Client: How can an antibody grip a site that mixes greasy side chains, exposed glycine backbone and acidic groups? The target is a Knr4/Smi1-like domain-containing protein from Ralstonia.

Target sequence: MAPGYVVLWPVDKIADYNSDFEIETYAPGFVAFGGNGGGELLVFDLTGAVFMLPMIGMEPQYARRIAESFQDLAKRFQV

Starting antibody Fv: VH: QVQLQESGPGLVKPSETLSLTCTVSGSSLKKKFWHWVRQPPGKGLEGLGVIILHGITFYNSALMSRVTISKDNSKSQVSLKMSSLTAADTAVYYCARNAIRIGIDVWGQGTTVTVSS VL: DIQMTQSPSSLSASLGDRVTISCSASQGIYNNVNWYQQKPDGTVKLLIYYASRLQSGVPSRFSGSGSGTDYTLTISSLQPEDIATYYCQQYRSFPVTFGGGTKLEIK

Structure prediction before any mutation:
Amino acid sequence: MAPGYVVLWPVDKIADYNSDFEIETYAPGFVAFGGNGGGELLVFDLTGAVFMLPMIGMEPQYARRIAESFQDLAKRFQV
Amino acid sequence: QVQLQESGPGLVKPSETLSLTCTVSGSSLKKKFWHWVRQPPGKGLEGLGVIILHGITFYNSALMSRVTISKDNSKSQVSLKMSSLTAADTAVYYCARNAIRIGIDVWGQGTTVTVSS
Amino acid sequence: DIQMTQSPSSLSASLGDRVTISCSASQGIYNNVNWYQQKPDGTVKLLIYYASRLQSGVPSRFSGSGSGTDYTLTISSLQPEDIATYYCQQYRSFPVTFGGGTKLEIK
């Protein structure tokens, strides 16, 4: 399910944060762009779909789809 | 070997501000999360807050108006400030390192804080 | 903040017993739960992360399971060194919160 709280990372910090979480190593095919204020990251896959990815025990198979795109996800928080 | 050492006053008066410092040796503060956790006498563990990557903080909602966590990478120090103390704040206070992929993996020794007039 | 309700608060069991400790979250936590062991001397050790992942160096008699709001720690065959207080801890939302603890004794 979509998170109730979202922390979005500054665009100019995305590369550094992905390096710090080692996304390329442990969840190749995803790019992280934020978090849920807890133990999960918000990530895109190659199609632009949005997932929650656990930072503890991170593996691609544990990514949970929560939106078809960032724009789709953003509609849930604009209300 | 990573060591976390809390320091600060052992006795403080009600209404005062608690200031604790966690000095970290054997590890950089970068790429880790840093928690403050307390344990009242005879009771369980209570998280106070965490400072995560790039200085973002999250606090226990019951305490968030009174708690501030900060860090100084150059001094390898993580700090806790808690204002408006009462007797209910008497506890052992721990700092703890959170390895991103695992969880809290290193705990400080703890420092006892007694709030009494 | 998410409440973690842990049961039982204390437990006495015989060597070799299977022991189960339960933890219930006030909302779904999506396996964002760890289990910790606090020895009588105060040292704390991570046992299980992400609900069911065994930490390196932890004996295989320890296991974790659950989903949604309900999670368990199991010790398949209780050993003398397992005397400790066990805590569940959620990290679905920061700051983390802990269960009230389960004090395990060998009878």

Consultant: It has to cover the nonpolar surface while giving nearby polar groups suitable partners. All structures and binding effects here are computed, not measured in a laboratory. Numbering is sequential along each chain; H: and L: mark the antibody's heavy and light chains, and unprefixed residues belong to the target.

Client: Does H:Arg101Met with L:Phe94Thr undermine what the starting design does well?

Consultant: Yes, severely, the prediction says. In the parent sequence, H:Arg101 in CDR-H3 rests against Tyr26, while L:Phe94 in CDR-L3 covers Gly37 and Gly38. The variant gives up a charge and an aromatic ring and has no reliable pose, so neither loss can be singled out.

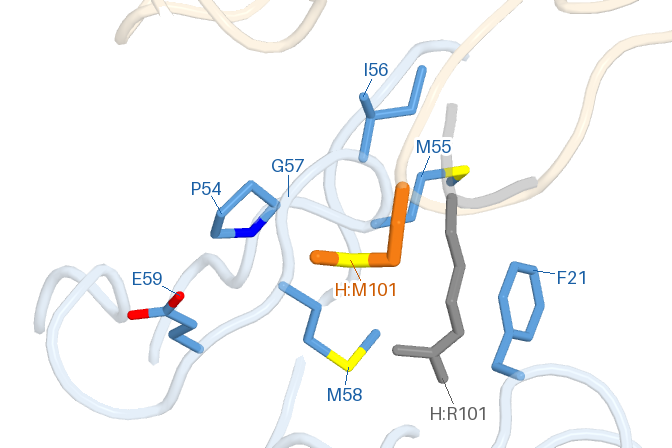
H:Arg101Met is laid onto the parent's pose near target Met55 to Glu59, with the old side chain gray, the new one orange and target residues blue. Each close-up shows one of several predicted models, with close polar atoms joined by dashes; the text follows the consensus of the predictions, so the two can differ.

Client: Estimate whether H:Gly103Arg improves, impairs or maintains binding.

Consultant: It likely impairs binding greatly. This CDR-H3 glycine only grazes Ile56, and with arginine no dependable complex is predicted. A long, charged side chain may not fit there, or the loop may need glycine's flexibility.

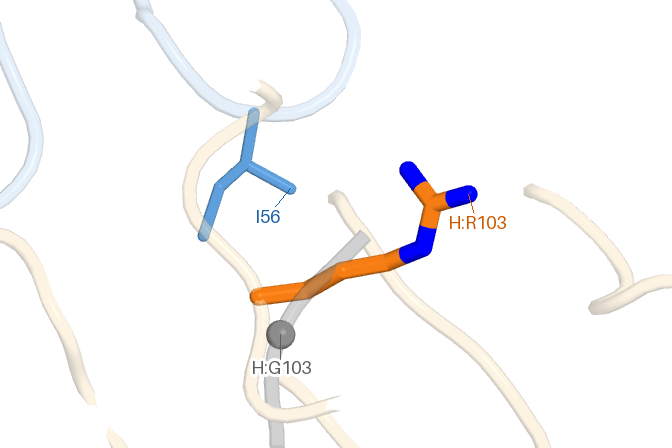
H:Gly103Arg is laid onto the parent's pose beside target Ile56.

Client: Is binding enhanced by H:Phe33Tyr?

Consultant: Yes, it is predicted to be enhanced. The CDR-H1 ring keeps its packing on Phe21 and Met55, adds Ile56, and hydrogen-bonds to the Met55 backbone. The added hydroxyl plausibly anchors the ring within this greasy patch. The pose shifts, bringing H:Ile52 onto Met55 and H:Asn98 onto Ile56, while L:Tyr30 leaves Arg64. This variant becomes the parent sequence.

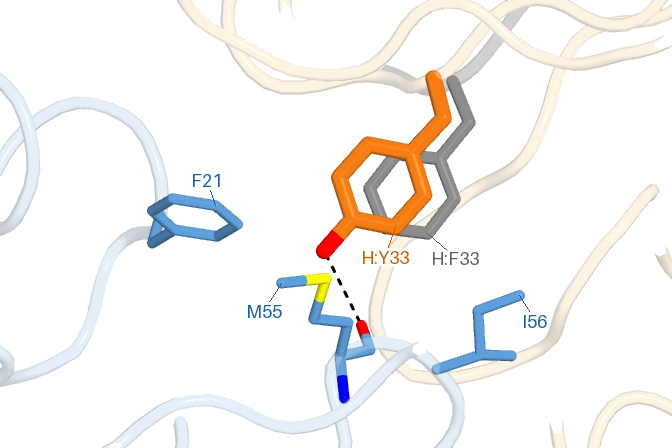
H:Phe33Tyr is shown with target Phe21, Met55 and Ile56, the old binder laid onto the new pose.

Client: Is H:Arg101Glu expected to be affinity-enhancing or affinity-reducing?

Consultant: It is expected to be reducing. Arginine now lies against both Tyr26 and Glu59, whereas glutamate keeps only Tyr26. Placing a negative charge near Glu59 is probably unfavorable.

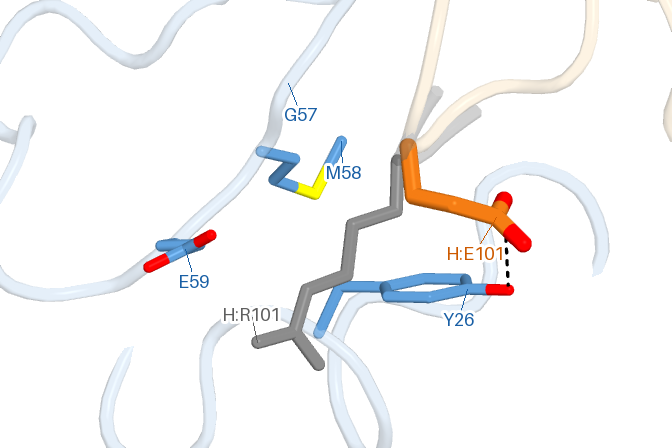
H:Arg101Glu is shown with target Tyr26 and Glu59.

Client: Does L:Arg53Lys with L:Phe94Tyr do anything to binding?

Consultant: Yes, it weakens predicted binding. In CDR-L2, lysine keeps the salt bridge to Glu59 but loses arginine's hydrogen bond to Tyr62. L:Tyr94 moves its backbone hydrogen bond from Gly38 to Gly37 and leaves Gly39 and Ile56. H:Tyr33 also loses its bond to Met55. Either mutation could be responsible.

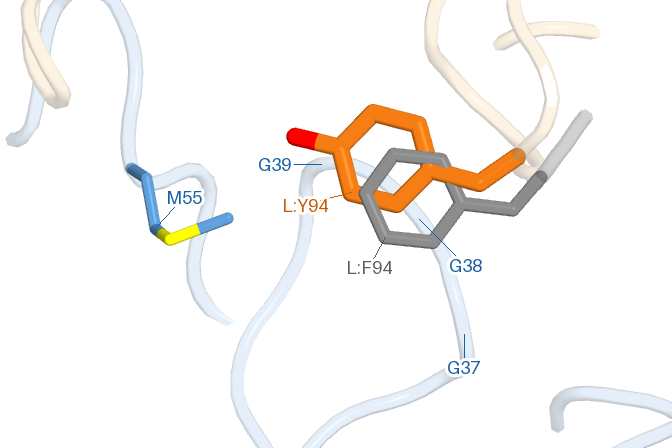
L:Phe94Tyr is shown with target Gly37 to Gly39, the old binder laid onto the new pose.

Client: Does H:Arg101Ala with H:Gly103Ala undermine the parent sequence?

Consultant: Yes, heavily, by prediction. Alanine at H:101 lacks the reach and charge that arginine offers Tyr26 and Glu59, and at H:103 it adds a methyl near Ile56. No trustworthy pose emerges to separate these effects.

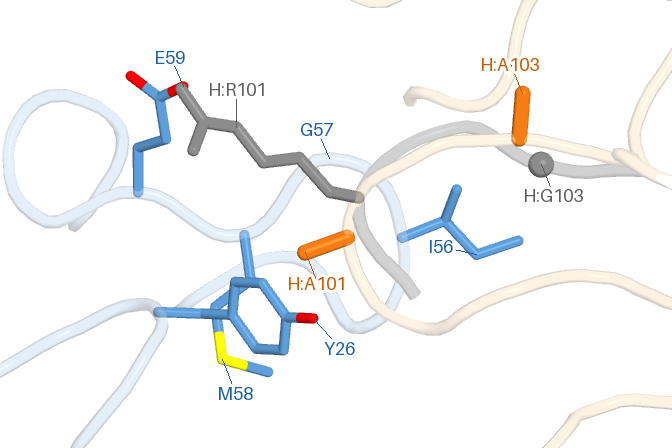
H:Arg101Ala and H:Gly103Ala are shown with target Tyr26, Ile56 and Glu59.

Client: What is your estimate for H:His54Tyr with L:Tyr91Trp?

Consultant: The pair likely impairs binding greatly. H:His54 in CDR-H2 touches Tyr17 and hydrogen-bonds to Asp20, and L:Tyr91 in CDR-L3 rests on Ile56. Both replacements are bulkier, so crowding is possible, but the variant's pose is too uncertain to tell.

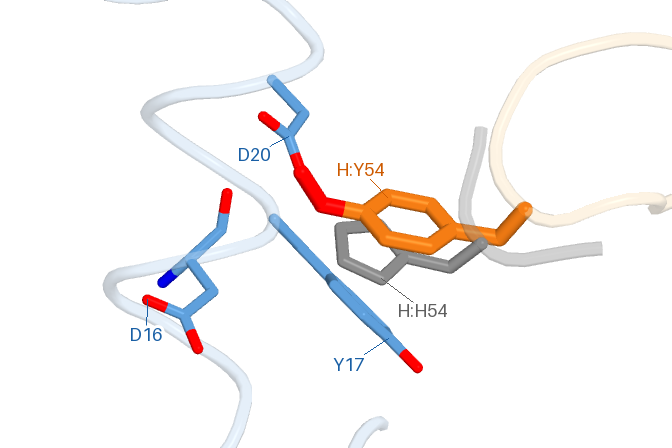
H:His54Tyr is shown with target Asp16, Tyr17 and Asp20.

Client: Is binding enhanced by H:Lys31Arg with H:Asn98Asp?

Consultant: No, predicted binding is essentially unaltered. H:Arg31 in CDR-H1 stays on Asp20 but drops lysine's salt bridge to Glu22, and H:Asp98 in CDR-H3 leaves Ile56. In the shifted pose, H:Tyr33 loses its bond to Met55, while H:Arg101 pairs with Glu22 and bonds to the Phe21 backbone. Gains and losses seem to cancel, and the parent sequence stays.

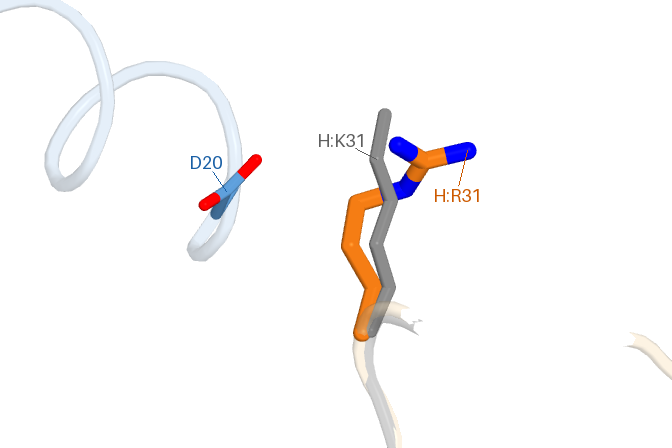
H:Lys31Arg is shown with target Asp20, the old binder laid onto the new pose.

Client: Should H:Ile52Val with L:Tyr30Ser enhance or reduce affinity?

Consultant: It is expected to enhance it. The smaller valine in CDR-H2 still reaches Met55, and neither tyrosine nor serine at L:30 in CDR-L1 has a steady target contact. L:Phe94 gains packing on Met55, perhaps reflecting a closer fit, though the contacts explain little and neither mutation can take the credit. Both are carried forward.

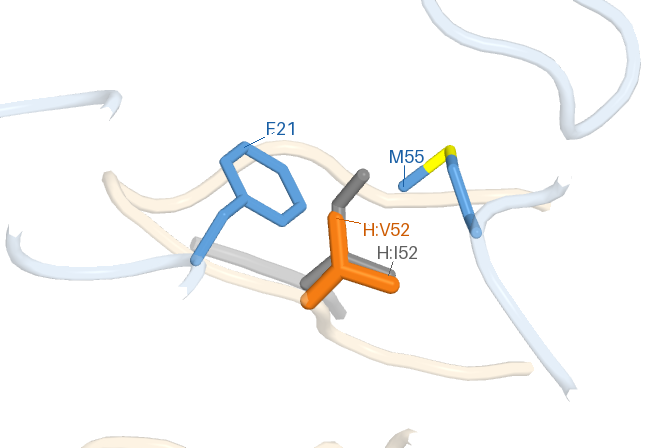
H:Ile52Val is shown with target Phe21 and Met55.

Client: Does H:His54Val do anything to binding?

Consultant: Yes, it strengthens predicted binding, although the hydrogen bond to Asp20 disappears and valine only brushes Tyr17. H:Ile56 now meets Tyr17, and H:Val52 trades Met55 for Phe21, while H:Lys31 loses its salt bridge to Glu22. A smaller residue may let CDR-H2 settle against the aromatic rings of this helix. This is the new parent sequence.

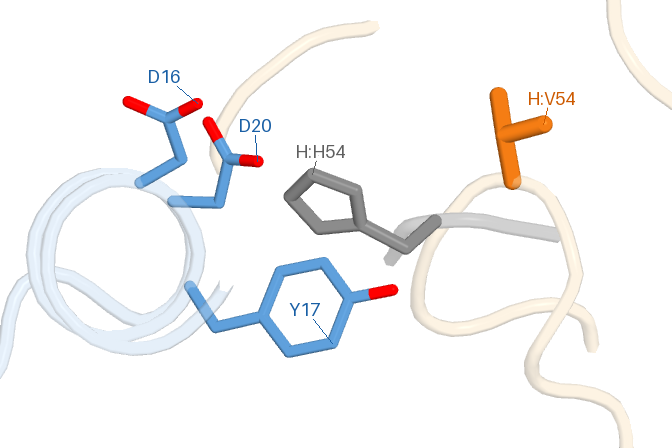
H:His54Val is shown with target Asp16, Tyr17 and Asp20.

Client: Does H:Asn98Ile with L:Phe94Leu undermine that fit?

Consultant: Yes, the predicted loss is large. H:Ile98 still touches Ile56. L:Leu94 keeps the backbone hydrogen bond to Gly38 but no longer packs against it, and H:Ile56 leaves Tyr17. A flat ring may cover glycines better than a branched chain, though these modest changes hardly account for the whole drop.

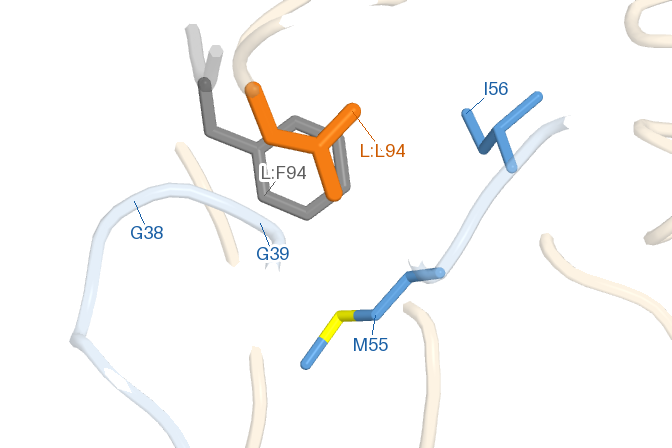
L:Phe94Leu is shown with target Gly38, Gly39, Met55 and Ile56.

Client: Estimate the effect of L:Tyr91Ser alone.

Consultant: It likely impairs binding greatly. Serine still touches Ile56, and the only contact lost is between H:Ile56 and Tyr17. I infer that tyrosine's ring buries Ile56, or supports the surrounding loops, in a way that serine cannot.

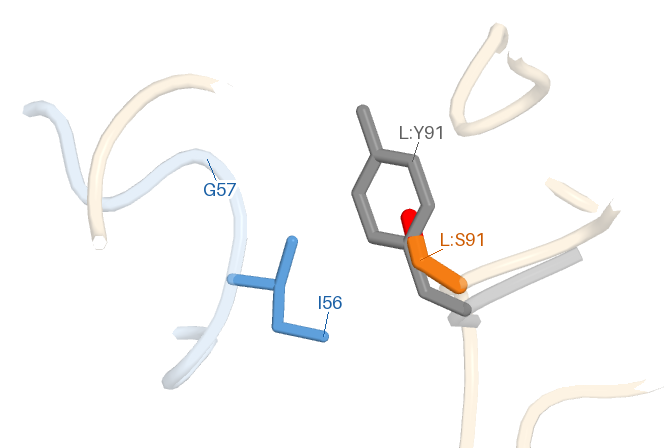
L:Tyr91Ser is shown with target Ile56 and Gly57.

Client: Is binding enhanced by L:Arg92Phe?

Consultant: No, it is predicted to be diminished. This CDR-L3 arginine forms a salt bridge with Glu40, whereas phenylalanine merely skims Gly38. That charge pair apparently outweighs any repulsion from nearby Arg64.

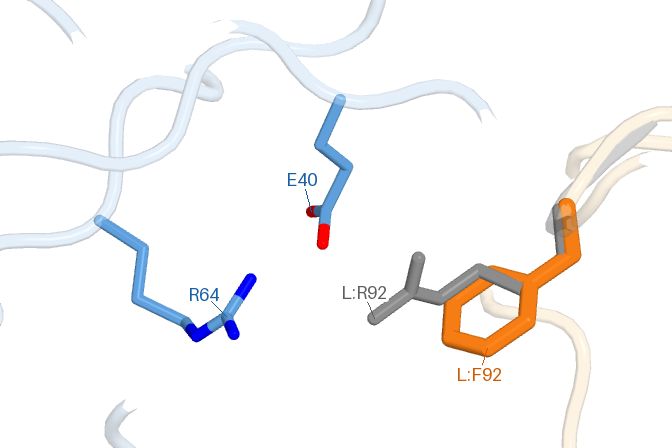
L:Arg92Phe is shown with target Glu40 and Arg64.

Client: Which way is H:Asn98Ser with L:Tyr91Glu expected to move affinity?

Consultant: It is expected to reduce it sharply. H:Ser98 lets go of Ile56, while L:Glu91 stays against it and gains a backbone hydrogen bond to Gly39. The pose shifts, and H:Tyr33 loses both Ile56 and its bond to Met55. A carboxylate probably suits this greasy spot poorly, although both mutations may contribute.

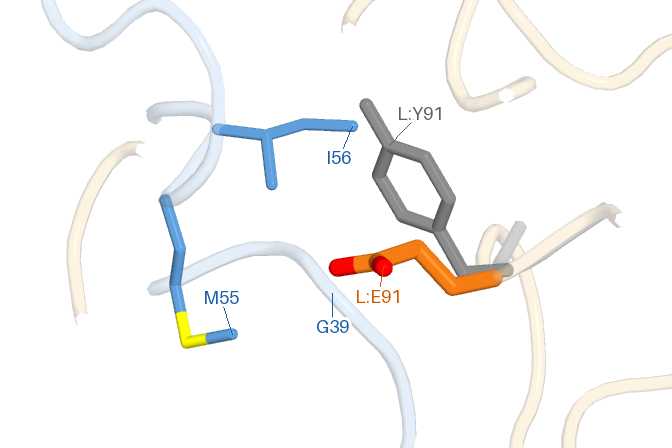
L:Tyr91Glu is shown with target Gly39, Met55 and Ile56, the old binder laid onto the new pose.

Client: Does L:Tyr91Arg with L:Ser93Val do anything to binding?

Consultant: Yes, it greatly weakens predicted binding. Arginine still meets Ile56, and valine, like the serine it replaces, scarcely reaches Gly38. Neighboring L:Phe94 stops packing on Gly38. Losing the L:91 ring is a plausible cause, given the serine variant, but valine's share is unknown.

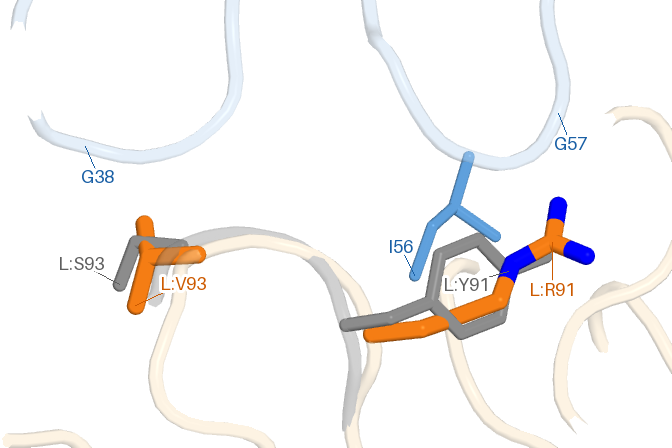
L:Tyr91Arg and L:Ser93Val are shown with target Gly38, Ile56 and Gly57.

Client: Does H:Tyr33Phe with L:Tyr91Arg undermine the parent sequence?

Consultant: Yes, the modelled decline is steep. H:Phe33 keeps the packing on Phe21, Met55 and Ile56 but has no hydroxyl for the Met55 backbone, and L:Arg91 again puts a charged residue against Ile56. Both probably cost something, and a new bond from H:Arg101 to the Met58 backbone does not compensate.

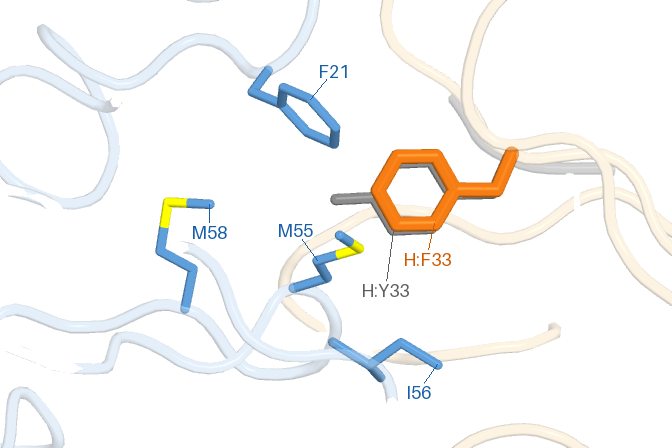
H:Tyr33Phe is shown with target Phe21, Met55, Ile56 and Met58.

Client: What is your estimate for H:Val52Leu with L:Phe94Met?

Consultant: It likely impairs binding. H:Leu52 adds Met55 to its contact with Phe21, while L:Met94 keeps the glycines and Ile56 but loses Met55. H:Lys31 regains its salt bridge to Glu22. The contacts give no clear reason for the decline, and the parent sequence stays.

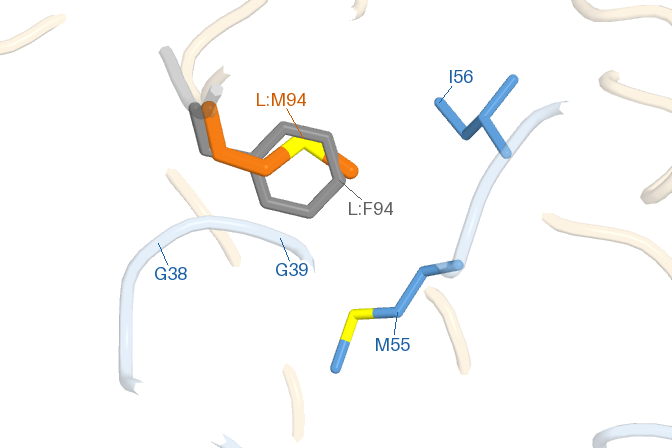
L:Phe94Met is shown with target Gly38, Gly39, Met55 and Ile56.

Client: Which design comes out best overall?

Consultant: The one carrying H:Phe33Tyr, H:Ile52Val, H:His54Val and L:Tyr30Ser. It is predicted to bind far better than the start, with a confidently modelled interface.

Its sequence: VH: QVQLQESGPGLVKPSETLSLTCTVSGSSLKKKYWHWVRQPPGKGLEGLGVIVLVGITFYNSALMSRVTISKDNSKSQVSLKMSSLTAADTAVYYCARNAIRIGIDVWGQGTTVTVSS VL: DIQMTQSPSSLSASLGDRVTISCSASQGISNNVNWYQQKPDGTVKLLIYYASRLQSGVPSRFSGSGSGTDYTLTISSLQPEDIATYYCQQYRSFPVTFGGGTKLEIK

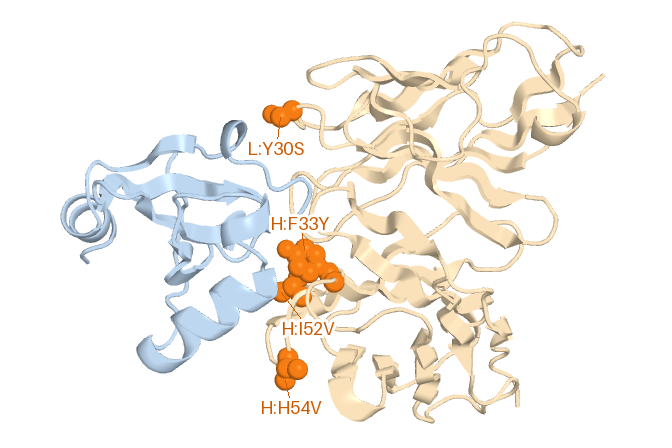
The whole final complex shows the target in pale blue, the binder in pale orange and the side chains that differ from the start as orange spheres.

Client: So what does this target want from a binder?

Consultant: The predictions favor aromatic cover for Phe21, Met55 and Ile56. That means tyrosine at H:33, whose hydroxyl reaches the Met55 backbone, tyrosine at L:91 against Ile56, and phenylalanine at L:94 across Gly38 and Gly39. Beside Tyr17 and Phe21, they favor a compact, nonpolar CDR-H2, with the clearest evidence for valine at H:54. Around the edge, they favor arginines: H:101 and L:53 for Glu59, and L:92 for Glu40.

They argue against an acid at H:101, a bulky residue in place of H:Gly103, and removing the L:91 ring. Every variant replacing L:Phe94 also fares worse, though always alongside another mutation. A polar contact need not be kept for its own sake, since predicted binding improves when H:54 gives up its hydrogen bond to Asp20.